# Designing a minibinder against tRNA U34 carboxymethyltransferase

The target was a tRNA U34 carboxymethyltransferase from Campylobacterales, an enzyme that modifies the wobble base of tRNA. The sequence used may represent a single domain. The site lay mainly on two helical stretches, bordered by loops and a strand, and offered a mixture of hydrophobic and charged side chains.

Target sequence: MKHLPQLEGVSVGLEGEAVSLFWGEIKEEERQEIYECAKALVPWRKGPFWVGDFLIDSEWVSAKKYALLEPHFDLCNKDVADIGCNNGYYMFRMWGQKPKSLTGFDPSPLCRTQFDFINHFIQAPIRFELLGVEHLEGYGKLFDVIFCLGVLYHRSDPIQTLKSLYKGLAKGGELLLDTLMIEGEEEVALTPKDRYAKMSNVYFIPTFKALSHWLHRAGFERVEKLEIAKTGLDEQRKTEWINSQSLEDFLDPCSHDRTIEGYPAPRRIYVKAYKGA

Starting binder, 93 residues: MRKLKNPKLFLELVEKVVEEILEKVKESGGYNEKALDIIISYFDSFGENVVNPDLQKAAEEALEELKKKDPEKYKYYLDKFQSAMKKLEKKLK

Predicted structure:
Amino acid sequence: MKHLPQLEGVSVGLEGEAVSLFWGEIKEEERQEIYECAKALVPWRKGPFWVGDFLIDSEWVSAKKYALLEPHFDLCNKDVADIGCNNGYYMFRMWGQKPKSLTGFDPSPLCRTQFDFINHFIQAPIRFELLGVEHLEGYGKLFDVIFCLGVLYHRSDPIQTLKSLYKGLAKGGELLLDTLMIEGEEEVALTPKDRYAKMSNVYFIPTFKALSHWLHRAGFERVEKLEIAKTGLDEQRKTEWINSQSLEDFLDPCSHDRTIEGYPAPRRIYVKAYKGA
Amino acid sequence: MRKLKNPKLFLELVEKVVEEILEKVKESGGYNEKALDIIISYFDSFGENVVNPDLQKAAEEALEELKKKDPEKYKYYLDKFQSAMKKLEKKLK
């Protein structure tokens, strides 16, 4: 049977820290099925989501990144893309700004299923493509605003990735991006030998100057430094909604200023870059 | 650890994702590395909860086509697929 529980009187909150779903009375059988579905979709990396009477307390307190970025964009009546959208937490928050269209790109079936679970109740006309950034150029649509959050350091060719983002933007469009960074005034990037914070797929961790030059080489006209933030244990943590290690396990137990491998602890740079008219 | 019980809502949502994956494989002109990446991610994420022989068959067909077009990429994806299937078999025991 292909019937999903249909609930009446769903109240949706997209402006708070949690993407929130509330409803009136529901049958205990429906409540239990909703809860068990959420648990079957572990791990929940981005969130949080309030789902009726329970909280999906995701690994990341994603509201912190969203709050940091929110003053720097206006999505009203814009065509918007989110590259590496995960389960759609940020897209649900963005939907509250009434964009003209909102499209996520993420090749993860788990993330897509988590998105579908939440959007079953929201019923927002958000598109979720099971595609990575490399397919953006051939997608057949340009975007006024592109978000690329926490993707770049996973790319072995960061300048080509930035060129793909540039080509996906309409003229006068803007990119909001974050990546891991190292401090310093030099134009350099750290290249981890094997792993960074127990991740085997971290290739380049730049200074702001290096990132800015990469963006200029990709064609972006202006690069604005929005924020630099160290990832704290209040932001990324092990919860009952993941089944794996988290930030504290990736840090040197003797000094949380270092990863277990001895590199500087995770710090992120948030930038805004523009495509010319 | 083996899980044998899945909620009906979970299974319904997973079936919708499977149908989309299979449709995208057909639309892309068959079996390519994009389809393989997505299918492998499916088995890593859901294999212990839902065994899907249509996706397994699609992955095997995509590997055969890749073998003809790009033998080095074939070896890479074959290793990834076999690793995902070994993890699935172990979880199901």
């Amino acid at each position: 049977m292909k019937h999903l529980p249909q609930l009446e009187g769903v109240s949706v909150g997209l402006e708070g820290e949690a993407v929130s779903l509330f409803w009136g009375e529901i049958k205990e059988e429906e409540r239990q099925e909703i809860y068990e579905c959420a648990k079957a979709l572990v791990p929940w990396r981005k969130g949080p989501f309030w789902v009726g009477d329970f909280l999906i307390d995701s690994e990341w307190v994603s509201a912190k990144k969203y709050a940091l970025l929110e003053p720097h964009f206006d999505l009203c009546n814009k065509d918007v893309a989110d590259i590496g959208c995960n389960n759609g937490y940020y897209m649900f928050r963005m939907w509250g700004q009434k964009p003209k269209s909102l499209t996520g790109f993420d090749p993860s079936p788990l993330c897509r299923t988590q998105f579908d679970f939440i959007n079953h109740f929201i019923q927002a006309p958000i598109r979720f493509e099971l595609l990575g950034v490399e397919h953006l150029e051939g997608y057949g649509k340009l975007f006024d605003v592109i978000f690329c959050l926490g993707v770049l350091y996973h790319r072995s060719d960061p300048i080509q990735t930035l060129k793909s983002l540039y080509k996906g933007l309409a003229k006068g469009g803007e990119l909001l991006l974050d990546t891991l960074m190292i401090e310093g005034e030099e134009e350099v990037a750290l290249t981890p030998k094997d792993r960074y914070a127990k991740m085997s797929n971290v290739y380049f961790i730049p200074t702001f100057k290096a990132l800015s030059h990469w963006l200029h080489r990709a064609g972006f006209e202006r690069v604005e430094k929005l924020e630099i933030a160290k990832t704290g244990l209040d932001e990324q943590r092990k919860t009952e909604w993941i089944n794996s290690q988290s930030l504290e396990d990736f840090l040197d137990p003797c000094s949380h200023d270092r990863t277990i491998e001895g590199y500087p602890a995770p710090r992120r740079i948030y930038v805004k870059a523009y495509k010319g008219a | 650890m083996r899980k044998l019980k899945n909620p009906k809502l979970f299974l319904e949502l997973v079936e919708k994702v499977v149908e989309e994956i299979l449709e995208k494989v057909k639309e892309s002109g068959g079996y390519n590395e994009k389809a393989l990446d997505i299918i492998i991610s499916y088995f890593d994420s859901f294999g212990e909860n839902v065994v899907n022989p249509d996706l397994q068959k699609a992955a095997e067909e995509a590997l055969e086509e890749l073998k003809k077009k790009d033998p080095e990429k074939y070896k890479y994806y074959l290793d990834k697929f076999q690793s995902a299937m070994k993890k699935l078999e172990k979880k199901l025991k």

All structures and binding effects described here, however plausible, were computed and not measured. In each round, a script made substitutions in the best design so far, the incumbent, and the variant was compared with it.

## The two contact helices

Round 1 tested F10L+E12K in the binder's first helix. Phe10 lay against target Cys37, Ala40 and Leu41, while Glu12 touched target residues 2 to 4 and hydrogen-bonded to their backbone. The pair was predicted to be neutral, and the starting design was retained. Leu10 no longer reached Ala40, and Lys12 found no lasting partner, but binder Lys34 traded its contact with target His135 for a salt bridge to Glu134. Gains and losses may have balanced.

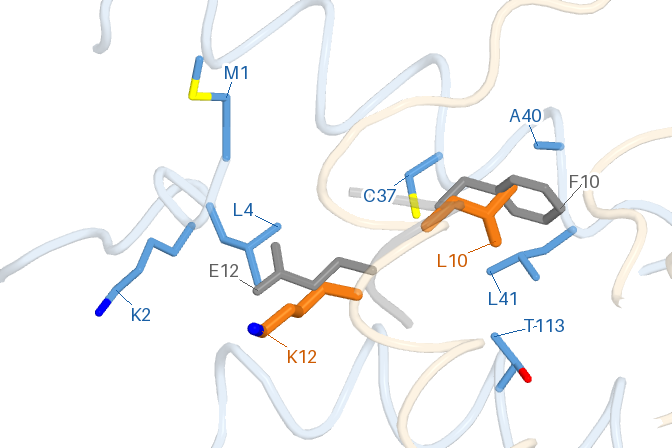
F10L+E12K near target Leu4, Cys37, Ala40 and Leu41, with old side chains in gray, new ones in orange and target residues in blue. Here and below, any dashes link polar atoms that lie close in one sampled model; some don't hold up in repeat predictions, and the text doesn't count them.

Round 2 combined I21T+K34E. Binder Ile21 had rested on target Pro109, and Lys34, in the second helix, on His135. The variant scored far below the incumbent and could not be placed reliably on the target. Threonine may have weakened a hydrophobic contact, or the new glutamate may have been repelled by target Glu134; the two effects could not be separated.

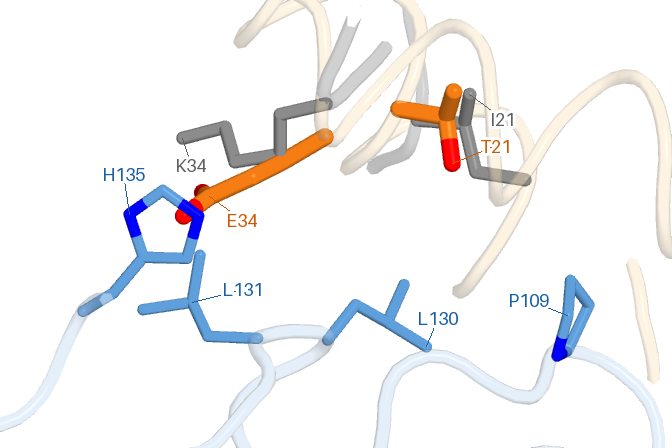
I21T+K34E laid onto the earlier design's pose, beside target Pro109, Leu130, Leu131 and His135.

In round 3, S41D replaced a second-helix serine that touched target Pro109. It came out ahead in the prediction and became the incumbent. Asp41 kept that contact, while binder Ile38 gained one with Pro109 and Phe46 gained one with target Leu41. The second helix seemed to seat more fully. Pro109 lies near the start of a target helix, where a negative charge is often favorable, although no new polar bond confirmed this explanation.

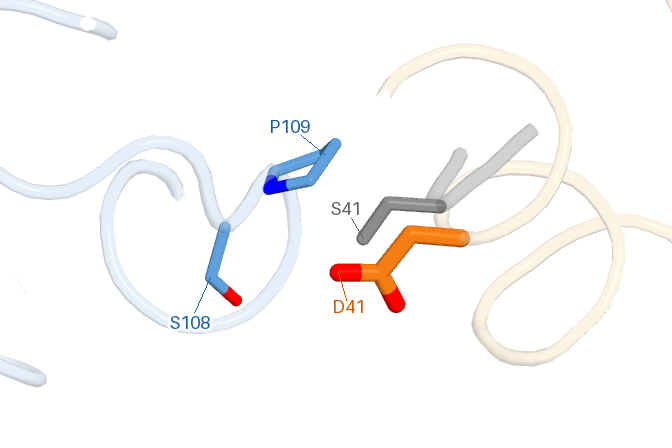
S41D beside target Ser108 and Pro109.

Round 4 introduced K16E+I38L. Binder Lys16 had no persistent partner, whereas Ile38 lay against target Pro107 and Pro109. This design ranked lower. Glu16 sat near the like-charged target Asp116, Leu38 exchanged Pro109 for Leu130, and binder Phe46 lost target Leu41. Charge repulsion, altered packing or both could have been responsible.

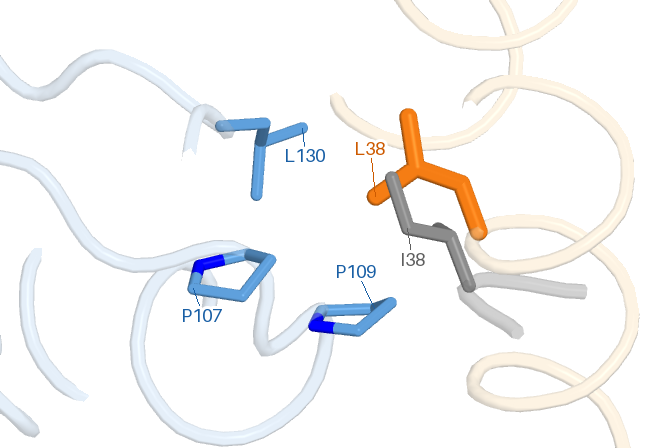
I38L with target Pro107, Pro109 and Leu130.

Round 5 made D41V, changing the binder aspartate next to target Pro109. The substitution was predicted to be strongly deleterious. Val41 touched both Pro107 and Pro109, but binder Phe46 lost target Leu41 and binder Leu9 lost Pro5. Extra local hydrophobic contact evidently did not ensure a better fit. The order of aspartate, serine and then valine suggested a preference for a polar, ideally acidic, side chain.

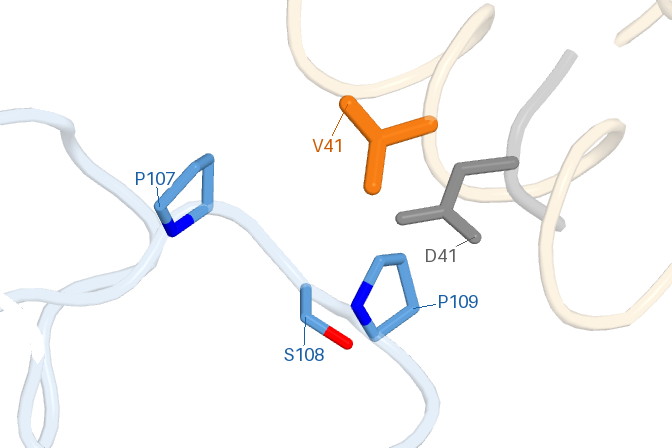
D41V with target Pro107, Ser108 and Pro109.

## The first helix and its charged and hydrophobic partners

In round 6, E20D shortened a binder glutamate that formed a salt bridge with target Arg112, touched Leu130 and lay near the like-charged Glu129. The variant ranked level with the incumbent and was not adopted. Asp20 kept the salt bridge without approaching Glu129 or Leu130, and binder Lys24 paired with Glu129. The charge apparently mattered more than the length of the side chain.

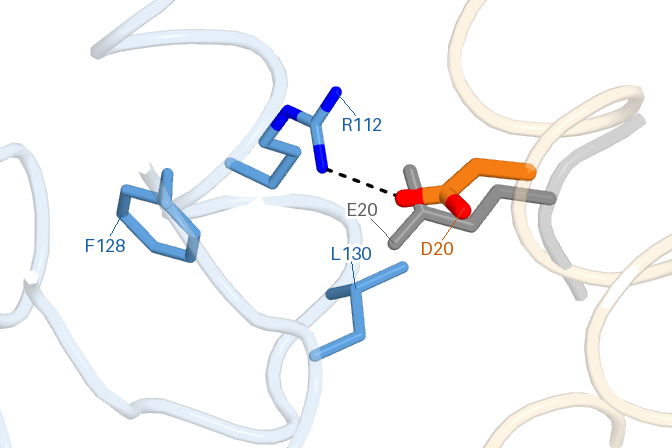
E20D near target Arg112, Phe128 and Leu130.

Round 7 applied E20G to the same glutamate, the partner of target Arg112. It came out far behind in the prediction. Gly20 made no stable contact, and new contacts from the binder's N-terminal loop to target Glu33 and Ala40 did not make up the difference. Losing the salt bridge was a likely cause, though glycine also tends to destabilize helices.

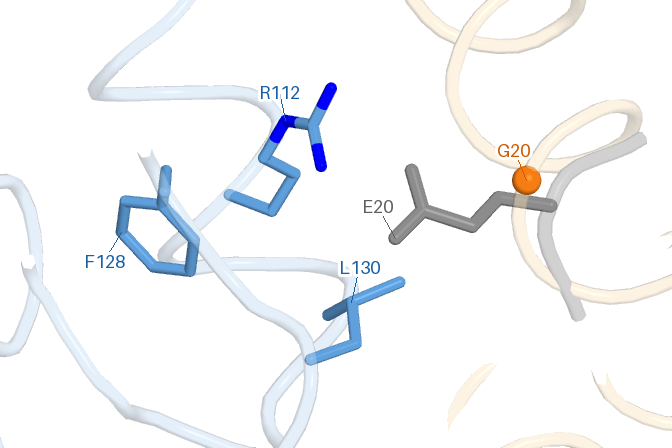
E20G near target Arg112, Phe128 and Leu130.

Round 8 examined L9H. Binder Leu9 nestled among target Leu4, Pro5, Glu33, Cys37 and Phe117, with a backbone hydrogen bond to Glu33. The variant scored below the incumbent. His9 retained Leu4 and Glu33 and touched His3, but lost Pro5, Cys37 and Phe117; neighboring binder Lys8 and Glu12 also lost hydrogen bonds. A flat, polar ring probably filled this largely hydrophobic pocket less well than leucine.

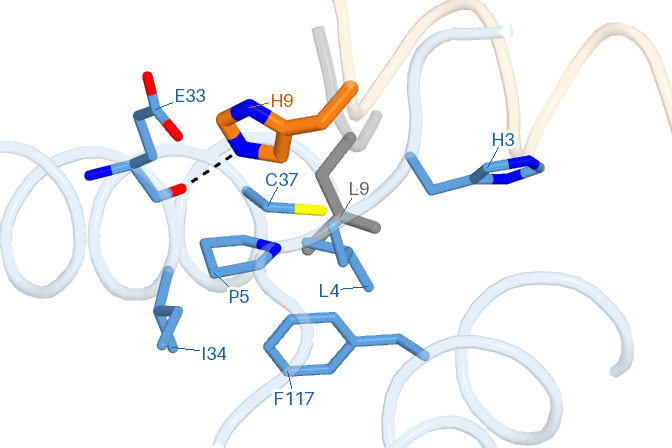
L9H among target His3, Leu4, Pro5, Glu33, Cys37 and Phe117.

P7R, in round 9, replaced the proline at the start of the binder's first helix, which contacted target Glu33 and Glu36. The prediction placed it behind the incumbent. Despite the acidic surroundings, Arg7 only grazed Glu33 and formed no salt bridge. Proline's rigidity may have been more useful here than a flexible positive charge.

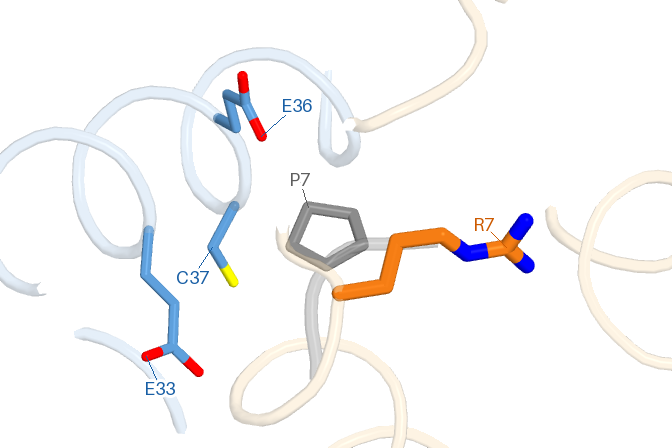
P7R beside target Glu33, Glu36 and Cys37.

Round 10 paired L9D+F46T. Binder Leu9 occupied the pocket by target Cys37 and Phe117, and Phe46 spanned target Leu41, Pro109, Leu110 and Thr113. The design ranked far lower, with no dependable binding arrangement. Placing a charge in a hydrophobic pocket and removing a broad aromatic contact were both plausible causes, but their shares were unknown.

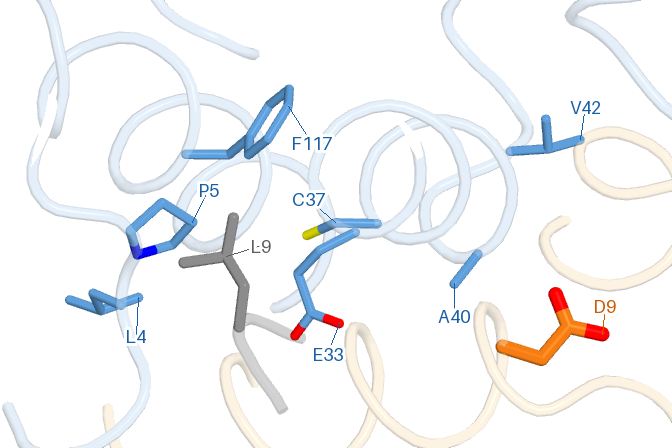
L9D laid onto the earlier design's pose, near target Leu4, Glu33, Cys37 and Phe117.

## The periphery and the N-terminal loop

Round 11 tested N49Y+Q56I, in the binder's second and third helices respectively. Neither Asn49 nor Gln56 had a steady contact with the target. The pair scored far above the incumbent and was carried forward alongside S41D. Tyr49 merely brushed target Ala40, and Ile56 remained out of contact. Elsewhere, binder Leu4 reached Ala40, Asn6 met Glu33, and Lys5 made a backbone hydrogen bond to Glu36, while the binder's Pro7 lost Glu36 and its Val17 lost Thr113. The substitutions may have improved the binder's own packing and positioned its N-terminal loop, but neither could be credited individually.

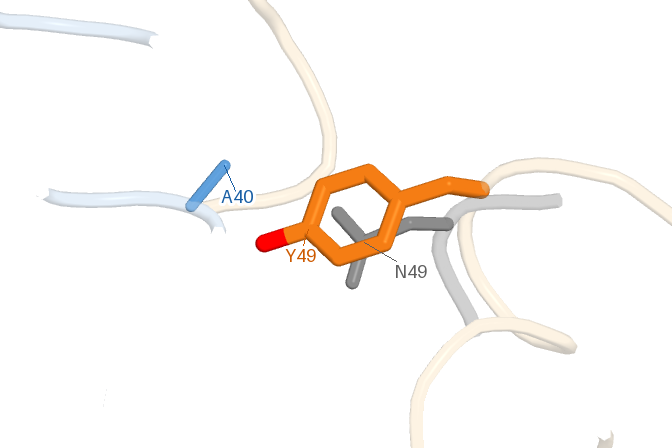
N49Y next to target Ala40.

Round 12 brought together N6R+I21T. Binder Asn6 touched target Glu33 and made a backbone hydrogen bond to Glu36, while Ile21 contacted Pro109. The combination was predicted to be highly deleterious, and its placement on the target was uncertain. I21T had now appeared in two such variants, which cast suspicion on it, although it was never tested alone.

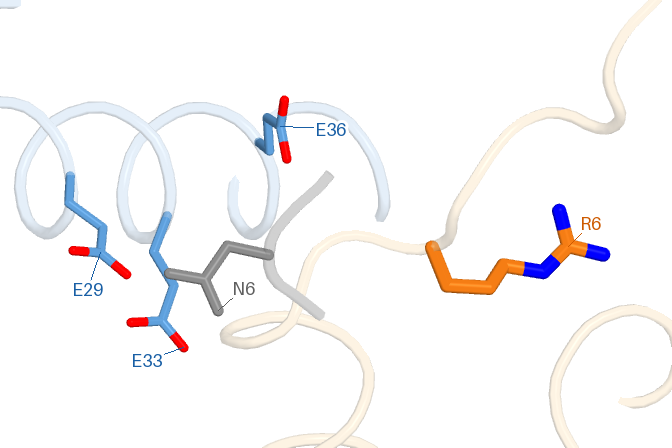
N6R laid onto the earlier design's pose, with target Glu29, Glu33 and Glu36.

In round 13, P53E altered a proline in the binder's third helix that made no regular target contact. The variant ranked lower. Glu53 also stayed clear of the target, yet binder Lys5 and Asn6 lost their hold on target Glu36, and Asn6 left Glu33, even as some earlier contacts returned. Local contacts did not explain the result; an indirect effect on the binder's shape was possible.

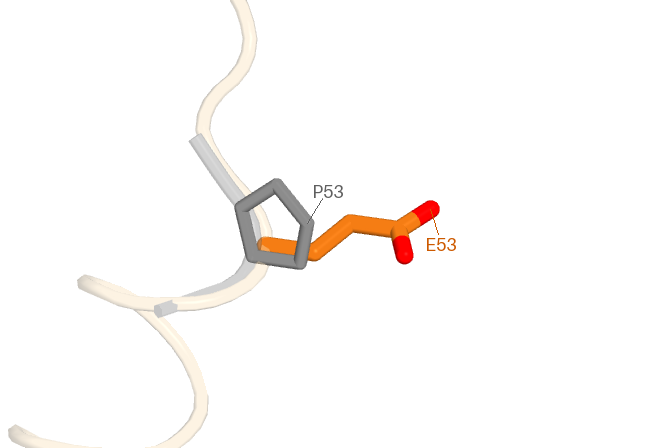
P53E, with no target residue close enough to be drawn.

## The hydrophobic face and its margins

Round 14 made F10L alone, at the binder phenylalanine covering target Cys37, Ala40 and Leu41. It scored far below the incumbent. Leu10 retained only Ala40, and the contacts from binder Lys5 and Asn6 disappeared. The same substitution had been tolerated in round 1, but with E12K and in a different background. The aromatic ring's value therefore seemed to depend on context, perhaps because it now helped support the neighboring loop.

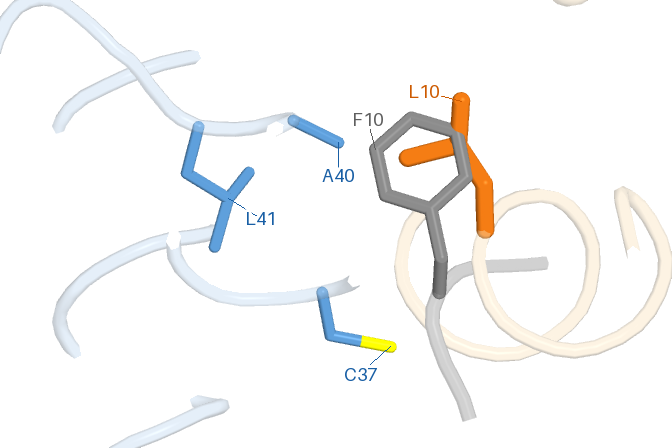
F10L against target Cys37, Ala40 and Leu41.

Round 15 tried P7Y, at a binder proline that by then only skimmed target Glu33. This substitution was predicted to be deleterious. Tyr7 found no stable partner, the backbone hydrogen bonds from binder Lys5 and Asn6 to Glu36 were lost, and binder Leu9 withdrew from target His120. As with arginine, the result suggested that proline served mainly to shape the start of the helix.

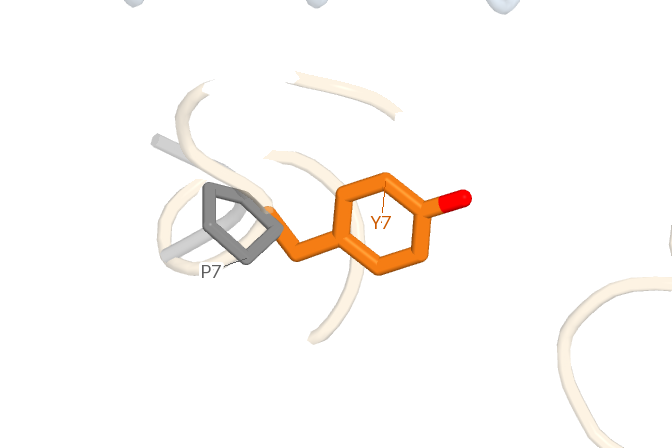
P7Y, with no target residue near enough to be shown.

Y42R, in round 16, changed a second-helix tyrosine that leaned on target Pro109. The variant came out far behind in the prediction. Arg42 formed a salt bridge with target Glu129 and touched Leu131, but the binder shifted, and its Leu4, Lys5 and Asn6 lost contacts around target Glu33, Glu36 and Ala40. The new ion pair probably came at the expense of the wider fit.

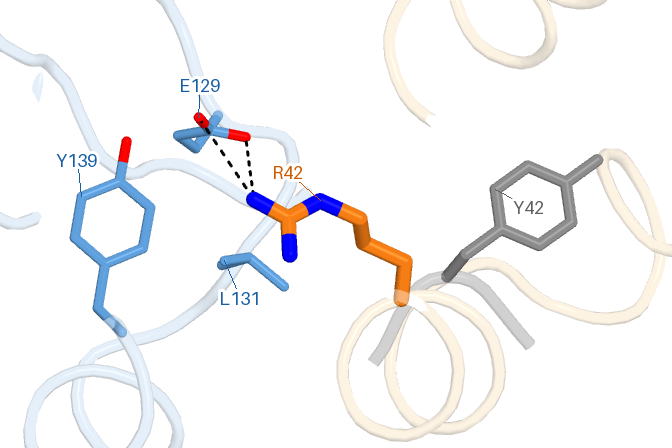
Y42R with the old binder laid onto the new pose, near target Glu129, Leu131 and Tyr139.

Round 17 introduced L13S where binder Leu13 lay against target Asp116 and Phe117. It ranked far lower, and no reliable complex emerged. A small, polar serine likely left a gap in the middle of the first helix's hydrophobic face.

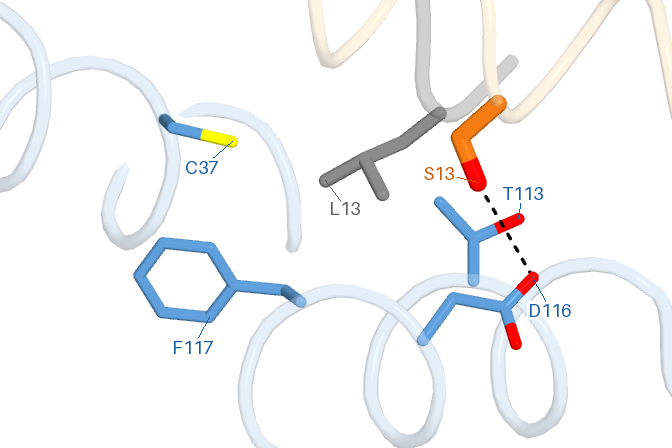
L13S near target Cys37, Thr113, Asp116 and Phe117.

## What the target favored

The best design came from round 11 and carried S41D+N49Y+Q56I. It scored far above the starting binder, and its interface was predicted with confidence.

Final binder: MRKLKNPKLFLELVEKVVEEILEKVKESGGYNEKALDIIIDYFDSFGEYVVNPDLIKAAEEALEELKKKDPEKYKYYLDKFQSAMKKLEKKLK

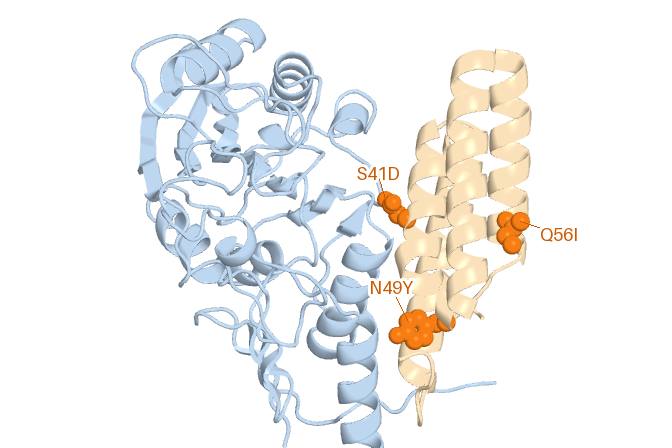
The whole final complex, with the target in pale blue, the binder in pale orange and the side chains that differ from the start as orange spheres.

The predictions favored a hydrophobic ridge on the binder's first helix: leucine at 9 and 13 against target Phe117 and, in the final background, phenylalanine at 10 over Cys37, Ala40 and Leu41. Target Pro109 was a second center, surrounded by binder Val17, Ile21, Ile38, Asp41, Tyr42 and Phe46. Single substitutions there supported aspartate at 41 and tyrosine at 42, while the evidence for Ile21, Ile38 and Phe46 came only from pairs.

Around these patches, the predictions favored an acidic residue at binder position 20 facing target Arg112. Binder Lys16 and Lys24 complemented target Asp116 and Glu129 in the final model. Prolines at 7 and 53 and the Tyr49 and Ile56 pair were also preferred, possibly because they helped hold the N-terminal loop against target Glu33, Glu36 and Ala40.

The changes to avoid, on these predictions, were smaller or polar residues in the hydrophobic ridge, glycine at 20, valine at 41, and arginine at 7 or 42. A new local contact was of little predicted value when the rest of the interface loosened.